# Binder edits against a single-stranded DNA-binding protein

The target was a single-stranded DNA-binding protein from Bacilli.

Target sequence: MFIATDNQFTARGRLVDSPQINISEKTGNAIVSITLAQEHPFKKNEAGERESVFIKYTAIDTKNNPIASRIAEYVTKGSLVSLIGYHDSYFKENSEGKKEYFEVKRISTFRNEESKEKTMERRTKA

Starting minibinder: GLLDLSDSDEAEEVRNAFILAGYRMMKRAERRAKARGASEKDIKRLRDRMLDAFSDFMFKAFNPQ

Modelled complex:
């Protein structure tokens, strides 16, 4: 059920590379990372065009939501996607036994904004 | 190698397809084991064995010697 009003992001952009899929050795679930090229909301280059910003998002399959495996299947390099997600954190213990905290942008849902066929057409012309 | 992967975009897409197919095969095997009454510990052992075998396969397929 969707409702995450205090901790939510939306994003829209094009994948700069293919999704990076891996399988967690701990859980056996698929994990995917994507990097989107997005317009910077304020910065412009010397030609007056919005600068690109590159932001990484991750997804993890759960029992009820195979979001990572669906991204790996339906999203490719150059895809234009819209995302809804939430900010998350995790920790790892360093060699001194101290917890180090890391932030990640987790994807809850995605939508392809163009067909895979159109995306592949654009890639072959580039 | 298993394939001629001189195009880096095609190489990455092939690697992703193998990972996705392997993942789905492993998940099916886990579901079948659970349906036969396997414990969570038994399922974890099965997963670990399948991941080890799959990782070895992927390494050999994409890093020929």
């Amino acid at each position: 059920m969707f409702i995450a009003t205090d901790n939510q992001f939306t994003a829209r952009g094009r994948l700069v590379d293919s999704p990076q899929i891996n399988i967690s050795e701990k859980t056996g679930n698929a994990i995917v990372s994507i990097t989107l090229a997005q317009e910077h909301p304020f910065k412009k280059n010397e030609a007056g065009e919005r600068e690109s910003v590159f932001i990484k998002y991750t997804a993890i399959d759960t029992k009820n939501n195979p979001i990572a495996s669906r991204i790996a299947e339906y999203v490719t390099k150059g895809s234009l996607v819209s995302l809804i997600g939430y900010h998350d954190s995790y920790f790892k213990e360093n060699s001194e036994g101290k917890k180090e905290y890391f932030e990640v942008k987790r994807i809850s849902t995605f939508r392809n904004e163009e067909s895979k066929e159109k995306t592949m057409e654009r890639r072959t012309k580039a | 190698g298993l394939l001629d992967l001189s195009d880096s975009d095609e190489a990455e897409e092939v690697r992703n397809a193998f990972i996705l197919a392997g993942y789905r095969m492993m998940k099916r095997a886990e579901r079948r084991a659970k349906a036969r009454g396997a414990s969570e510990k038994d399922i974890k052992r099965l997963r670990d064995r399948m991941l080890d075998a799959f990782s070895d396969f992927m390494f050999k397929a994409f890093n020929p010697q």

All structures and binding outcomes here were computed, not measured in an assay.

## The middle of helix 1 and the helix 2 flank

The first variant carried L20M and R24Q, and the predicted verdict was a large loss against the starting design, which remained the reference (the best design so far). Binder L20 had rested against target S69 and E73, while binder R24 formed a salt bridge with that same glutamate. The variant could not be placed reliably. Glutamine lacks arginine's charge and methionine is more flexible than leucine, so either edit might have loosened the hold on this target helix.

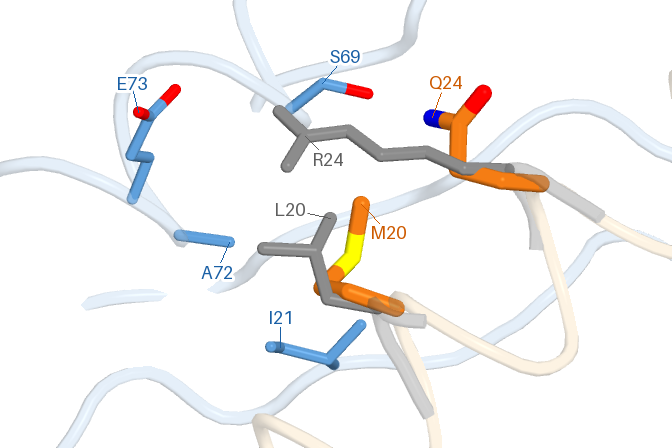
Binder L20M and R24Q near target I21, S69, A72 and E73, with old side chains gray, new ones orange and target residues blue. These views use one predicted model apiece and draw its polar contacts as dashes; the text follows the consensus of the predictions, so the two can differ.

Per the model, binding moved upward after I19M and S55K. Methionine kept the contacts with target I21 and I23 and also reached target N22. On helix 2, binder S55 had lacked a steady partner, whereas the longer, positive lysine paired with target E25. Either change could have helped, and both were carried into the new reference.

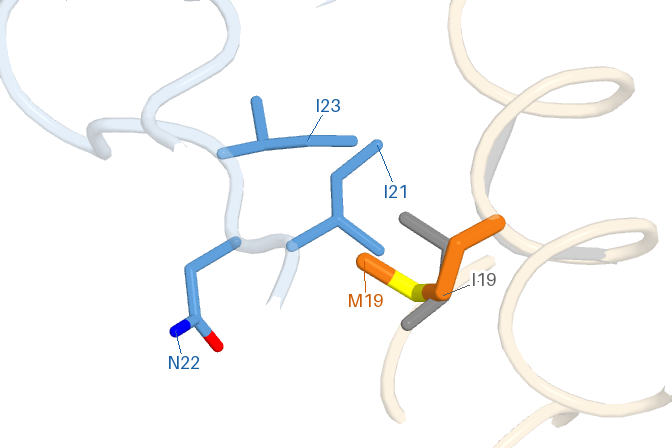
Binder I19M beside target I21, N22 and I23.

## Helix 1's acidic patch and its neighbors

Carrying E13N and L20F, the binder was predicted to bind far worse than the reference. Binder E13 had hydrogen-bonded to target T76 and formed a salt bridge with target R123. Asparagine removed that charge, while phenylalanine may have crowded leucine's site on the target helix. No dependable complex emerged to check either idea.

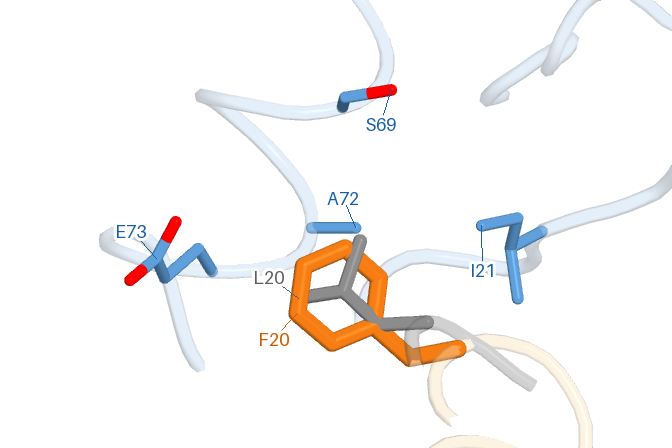
Binder L20F among target I21, S69, A72 and E73.

Introducing E13D and R47Q raised the predicted affinity, and this variant became the reference. The shorter aspartate preserved the interactions with target T76 and R123. Binder R47 had lain against target T27, whereas glutamine touched target G28. Nearby, binder K44 gained hydrogen bonds to the backbone of target E25 and K26, although binder E12 lost its bond to target Q20. Helix 2 may have settled better against the target loop, but neither edit was tested alone.

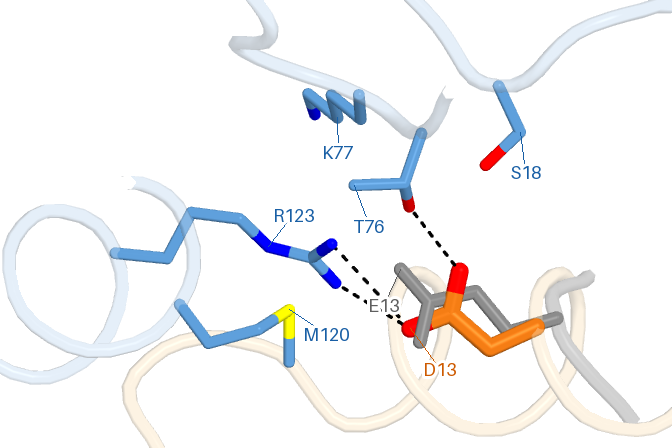
Binder E13D with target S18, T76, K77, M120 and R123.

The computed call for E12A and M19V was that binding went down. Binder position 12 only grazed target S18, before and after. Valine still met target I21 and I23, but binder L20 lost a contact it had by then made with target A72. The short, branched valine may have seated the helix differently.

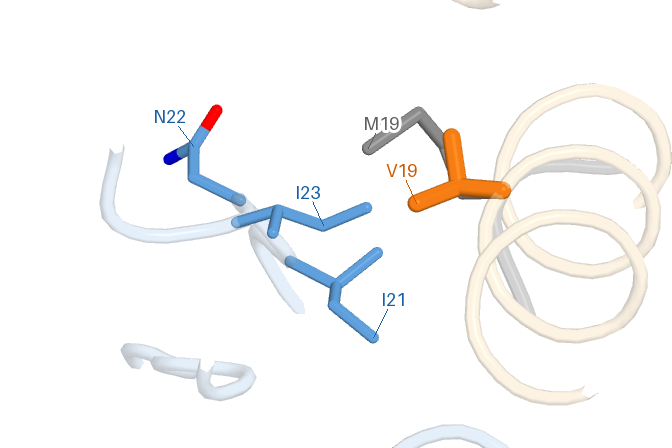
Binder M19V beside target I21, N22 and I23.

For E12Q with K27Y, the predicted verdict was a large loss. Glutamine brushed target S18 just as glutamate had. Binder K27, however, had hydrogen-bonded to target N29, and tyrosine found no lasting partner. That missing bond seemed the likelier cause, since a rigid ring cannot position a polar tip as freely as lysine can.

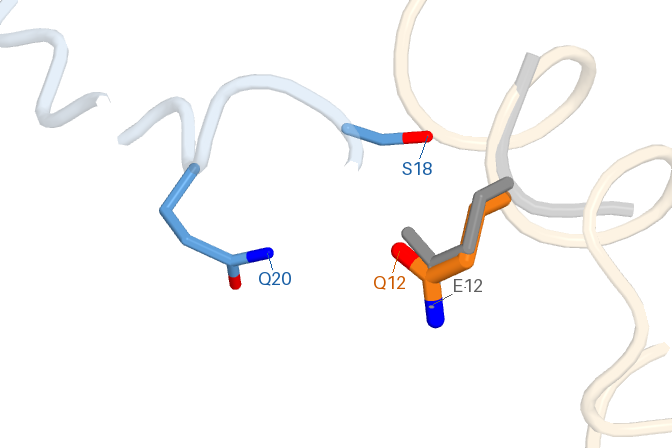
Binder E12Q near target S18 and Q20.

## The central packing surface

Modelled binding moved sharply downward after L20H and L51R. Binder L20 had nestled against target S69, A72 and E73, and binder L51 against target I23 and E25. The variant had no trustworthy bound arrangement. Both edits put polar groups where leucines had packed, plausibly making those surfaces costlier to bury.

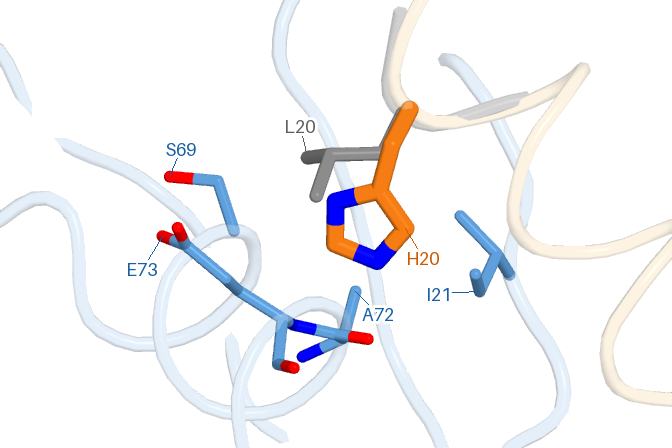
Binder L20H, overlaid on the reference's pose, with target I21, S69, A72 and E73.

With L20F and Q47S, the binder was expected to bind far more weakly than the reference. Binder Q47 had touched target G28, but the new contacts were unknown because the placement was uncertain. Phenylalanine had now fared badly alongside different partner edits, suggesting that its ring fitted poorly against the target helix.

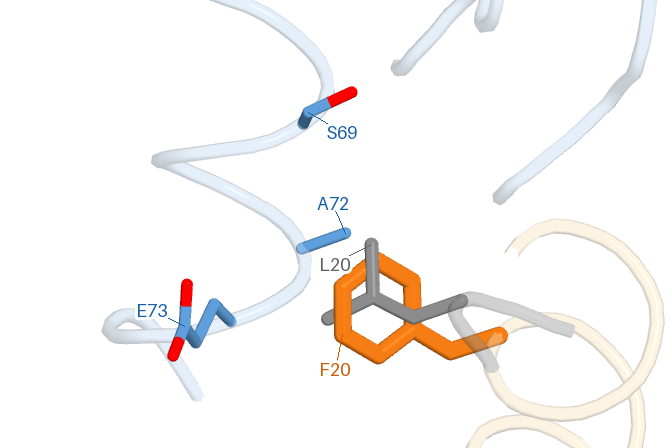
Binder L20F facing target S69, A72 and E73.

Introducing N16H and R24P greatly lowered the predicted affinity and left no convincing complex. Binder N16 had hydrogen-bonded to the backbone of target P19 and leaned on target I21, a fit that histidine might not reproduce. Proline removed the charge that had paired with target E73 and, lacking a backbone NH, may also have distorted helix 1.

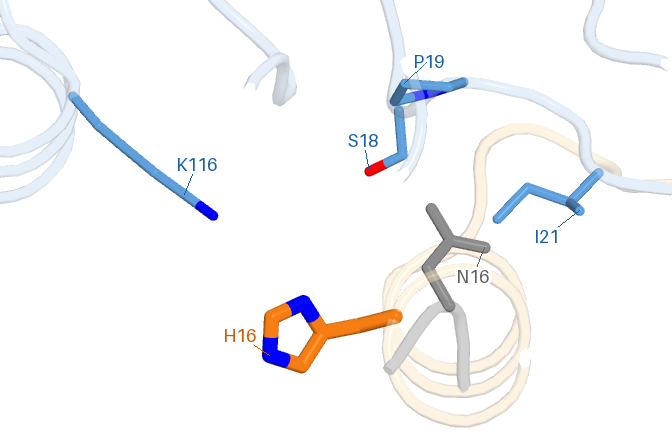
Binder N16H, overlaid on the reference's pose, with target S18, P19, I21 and K116.

## Along the target strand and its adjoining loop

The model's call for K27L and L51M was weaker binding. Leucine could not replace lysine's hydrogen bond to target N29, and binder M51 retained target I23 but no longer touched target E25. Binder K44 also lost its bond to target K26, and binder L20 its contact with target A72. A potentially repulsive approach between binder K34 and target K63 disappeared, apparently without making up the difference.

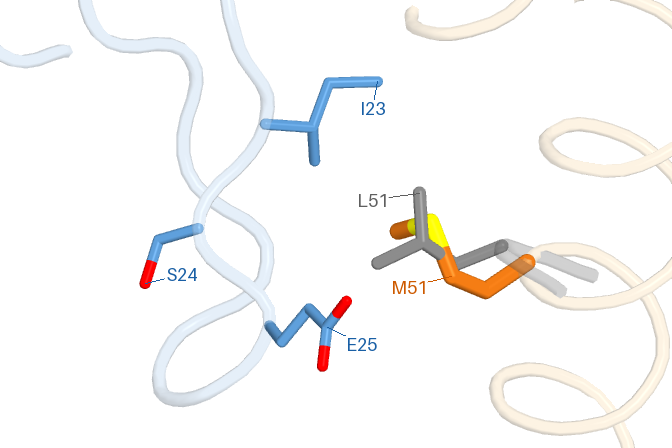
Binder L51M beside target I23, S24 and E25.

L5F with M19V was scored as a predicted loss. Binder position 5, in a loop, had no stable target contact with either side chain. Valine again kept target I21 and I23, while binder L20 again parted from target A72. The repetition pointed toward valine, though it was never tested alone.

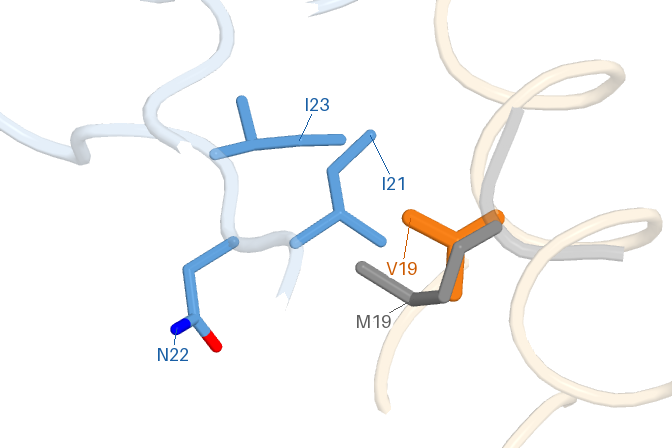
Binder M19V with target I21, N22 and I23.

According to the model, M19Q and P64G moved binding downward. Binder position 64, also in a loop, engaged the target in neither form. Glutamine touched target I21 and hydrogen-bonded to its backbone, but both it and binder F54 lacked the earlier packing on target I23. The polar bond, even with a new contact between binder M26 and target G28, seemed a poor trade for covering that hydrophobic side chain.

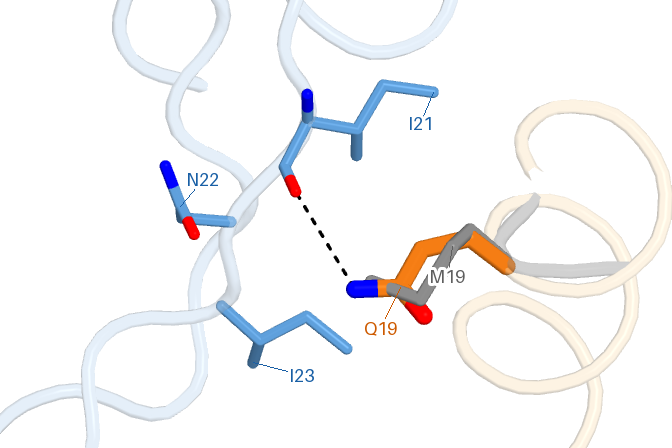
Binder M19Q beside target I21, N22 and I23.

## Polar anchors and the target helix

Carrying D13Y and K44S, the binder was predicted to bind much worse than the reference. Tyrosine gave up aspartate's links to target T76 and R123, and serine, presumably too short, lost lysine's bonds to the backbone of target E25 and K26. Both binder helices shed polar anchors together, so the cost could not be divided between them.

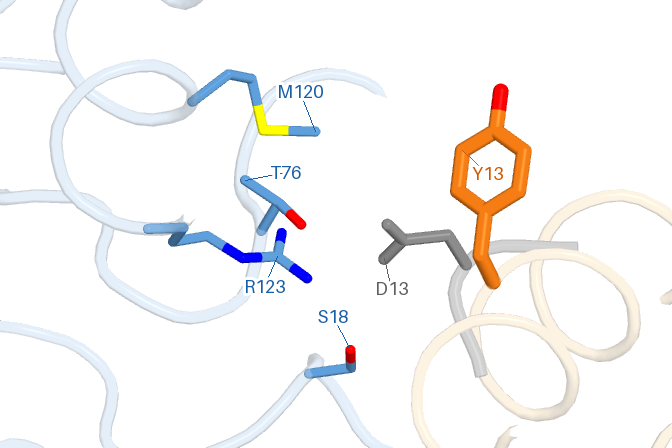
Binder D13Y near target S18, T76, M120 and R123.

Introducing L20M and K27S cut the computed affinity steeply. Methionine kept target S69 and A72 but exchanged target E73 for I21, while serine lost lysine's bond to target N29. Binder Y23 also stopped packing against target D61 and S69, suggesting that the disturbance had spread to this well-connected neighbor.

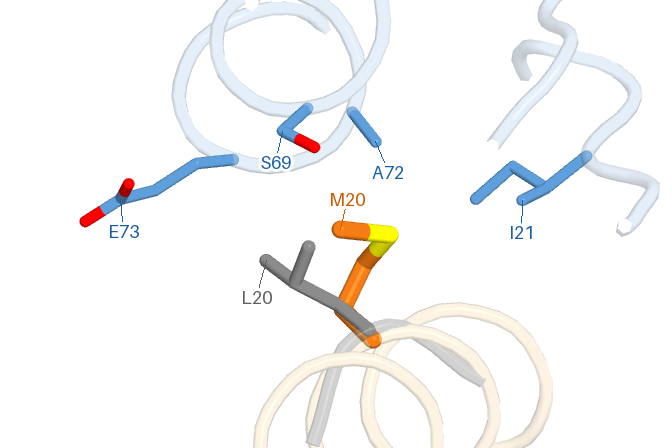
Binder L20M among target I21, S69, A72 and E73.

For L20T and K44W, the prediction was that binding was far down, with no reliable placement. Threonine, smaller, more polar and less helix-friendly than leucine, probably covered the target helix poorly. Tryptophan also removed the flexible amine that had reached the backbone of target E25 and K26.

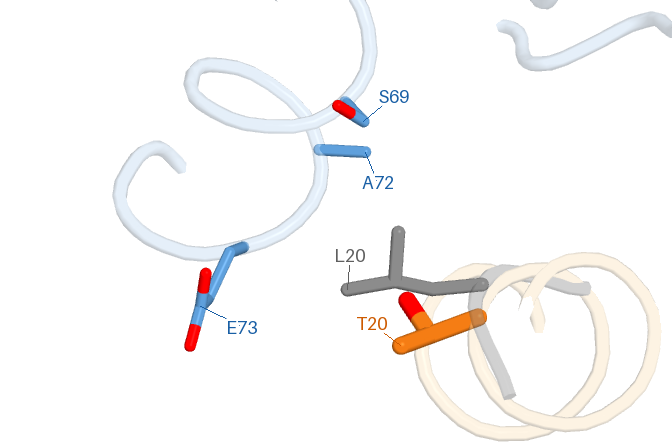
Binder L20T, overlaid on the reference's pose, with target S69, A72 and E73.

The modelled verdict on D13G and F54Y was a large loss. Glycine had no side chain to offer target T76 or R123 and may have destabilized helix 1. Tyrosine preserved phenylalanine's contact with target I23, although binder L51 slipped off target E25. The missing acid was the more obvious explanation, but a cost from the added hydroxyl could not be excluded.

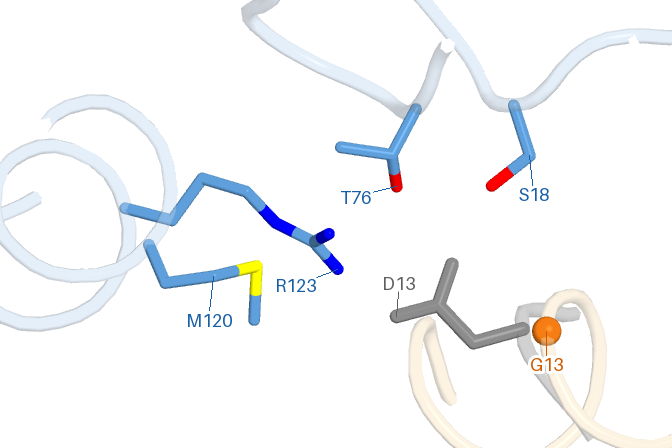
Binder D13G near target S18, T76, M120 and R123.

## The whole interface

The best design carried E13D, I19M, R47Q and S55K. It was predicted to bind far better than the start, with a confidently modelled interface.

Final sequence: GLLDLSDSDEAEDVRNAFMLAGYRMMKRAERRAKARGASEKDIKRLQDRMLDAFKDFMFKAFNPQ

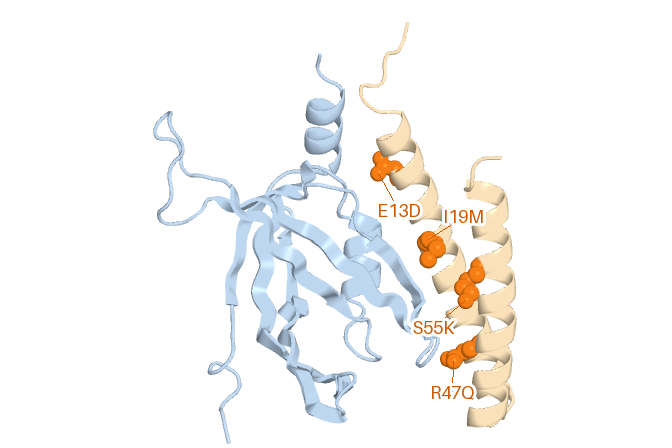
The final complex, with the target pale blue, the binder pale orange and side chains changed from the start as orange spheres.

The predictions favored a hydrophobic center: binder L20 against target S69, A72 and E73, binder M19 over target I21 and I23, and binder L51 and F54 also covering target I23. Binder Y23 combined aromatic packing with hydrogen bonds to target D61 and the backbone of target A30, though it was never varied.

Around that center, they favored polar side chains matched to their partners. On helix 1, these were acids at 9 (also never varied) and 13 for target K77 and R123 respectively, asparagine at 16 for the backbone of target P19, arginine at 24 for target E73, and lysine at 27 for target N29. On helix 2, lysines at 44 and 55 and glutamine at 47 met the target stretch from E25 to G28.

Because edits came in pairs, single-position lessons remained inferences. The predictions argued most consistently against replacing binder L20, and also against removing the acid at 13, the arginine at 24 or the lysine at 27, or putting valine or glutamine at 19.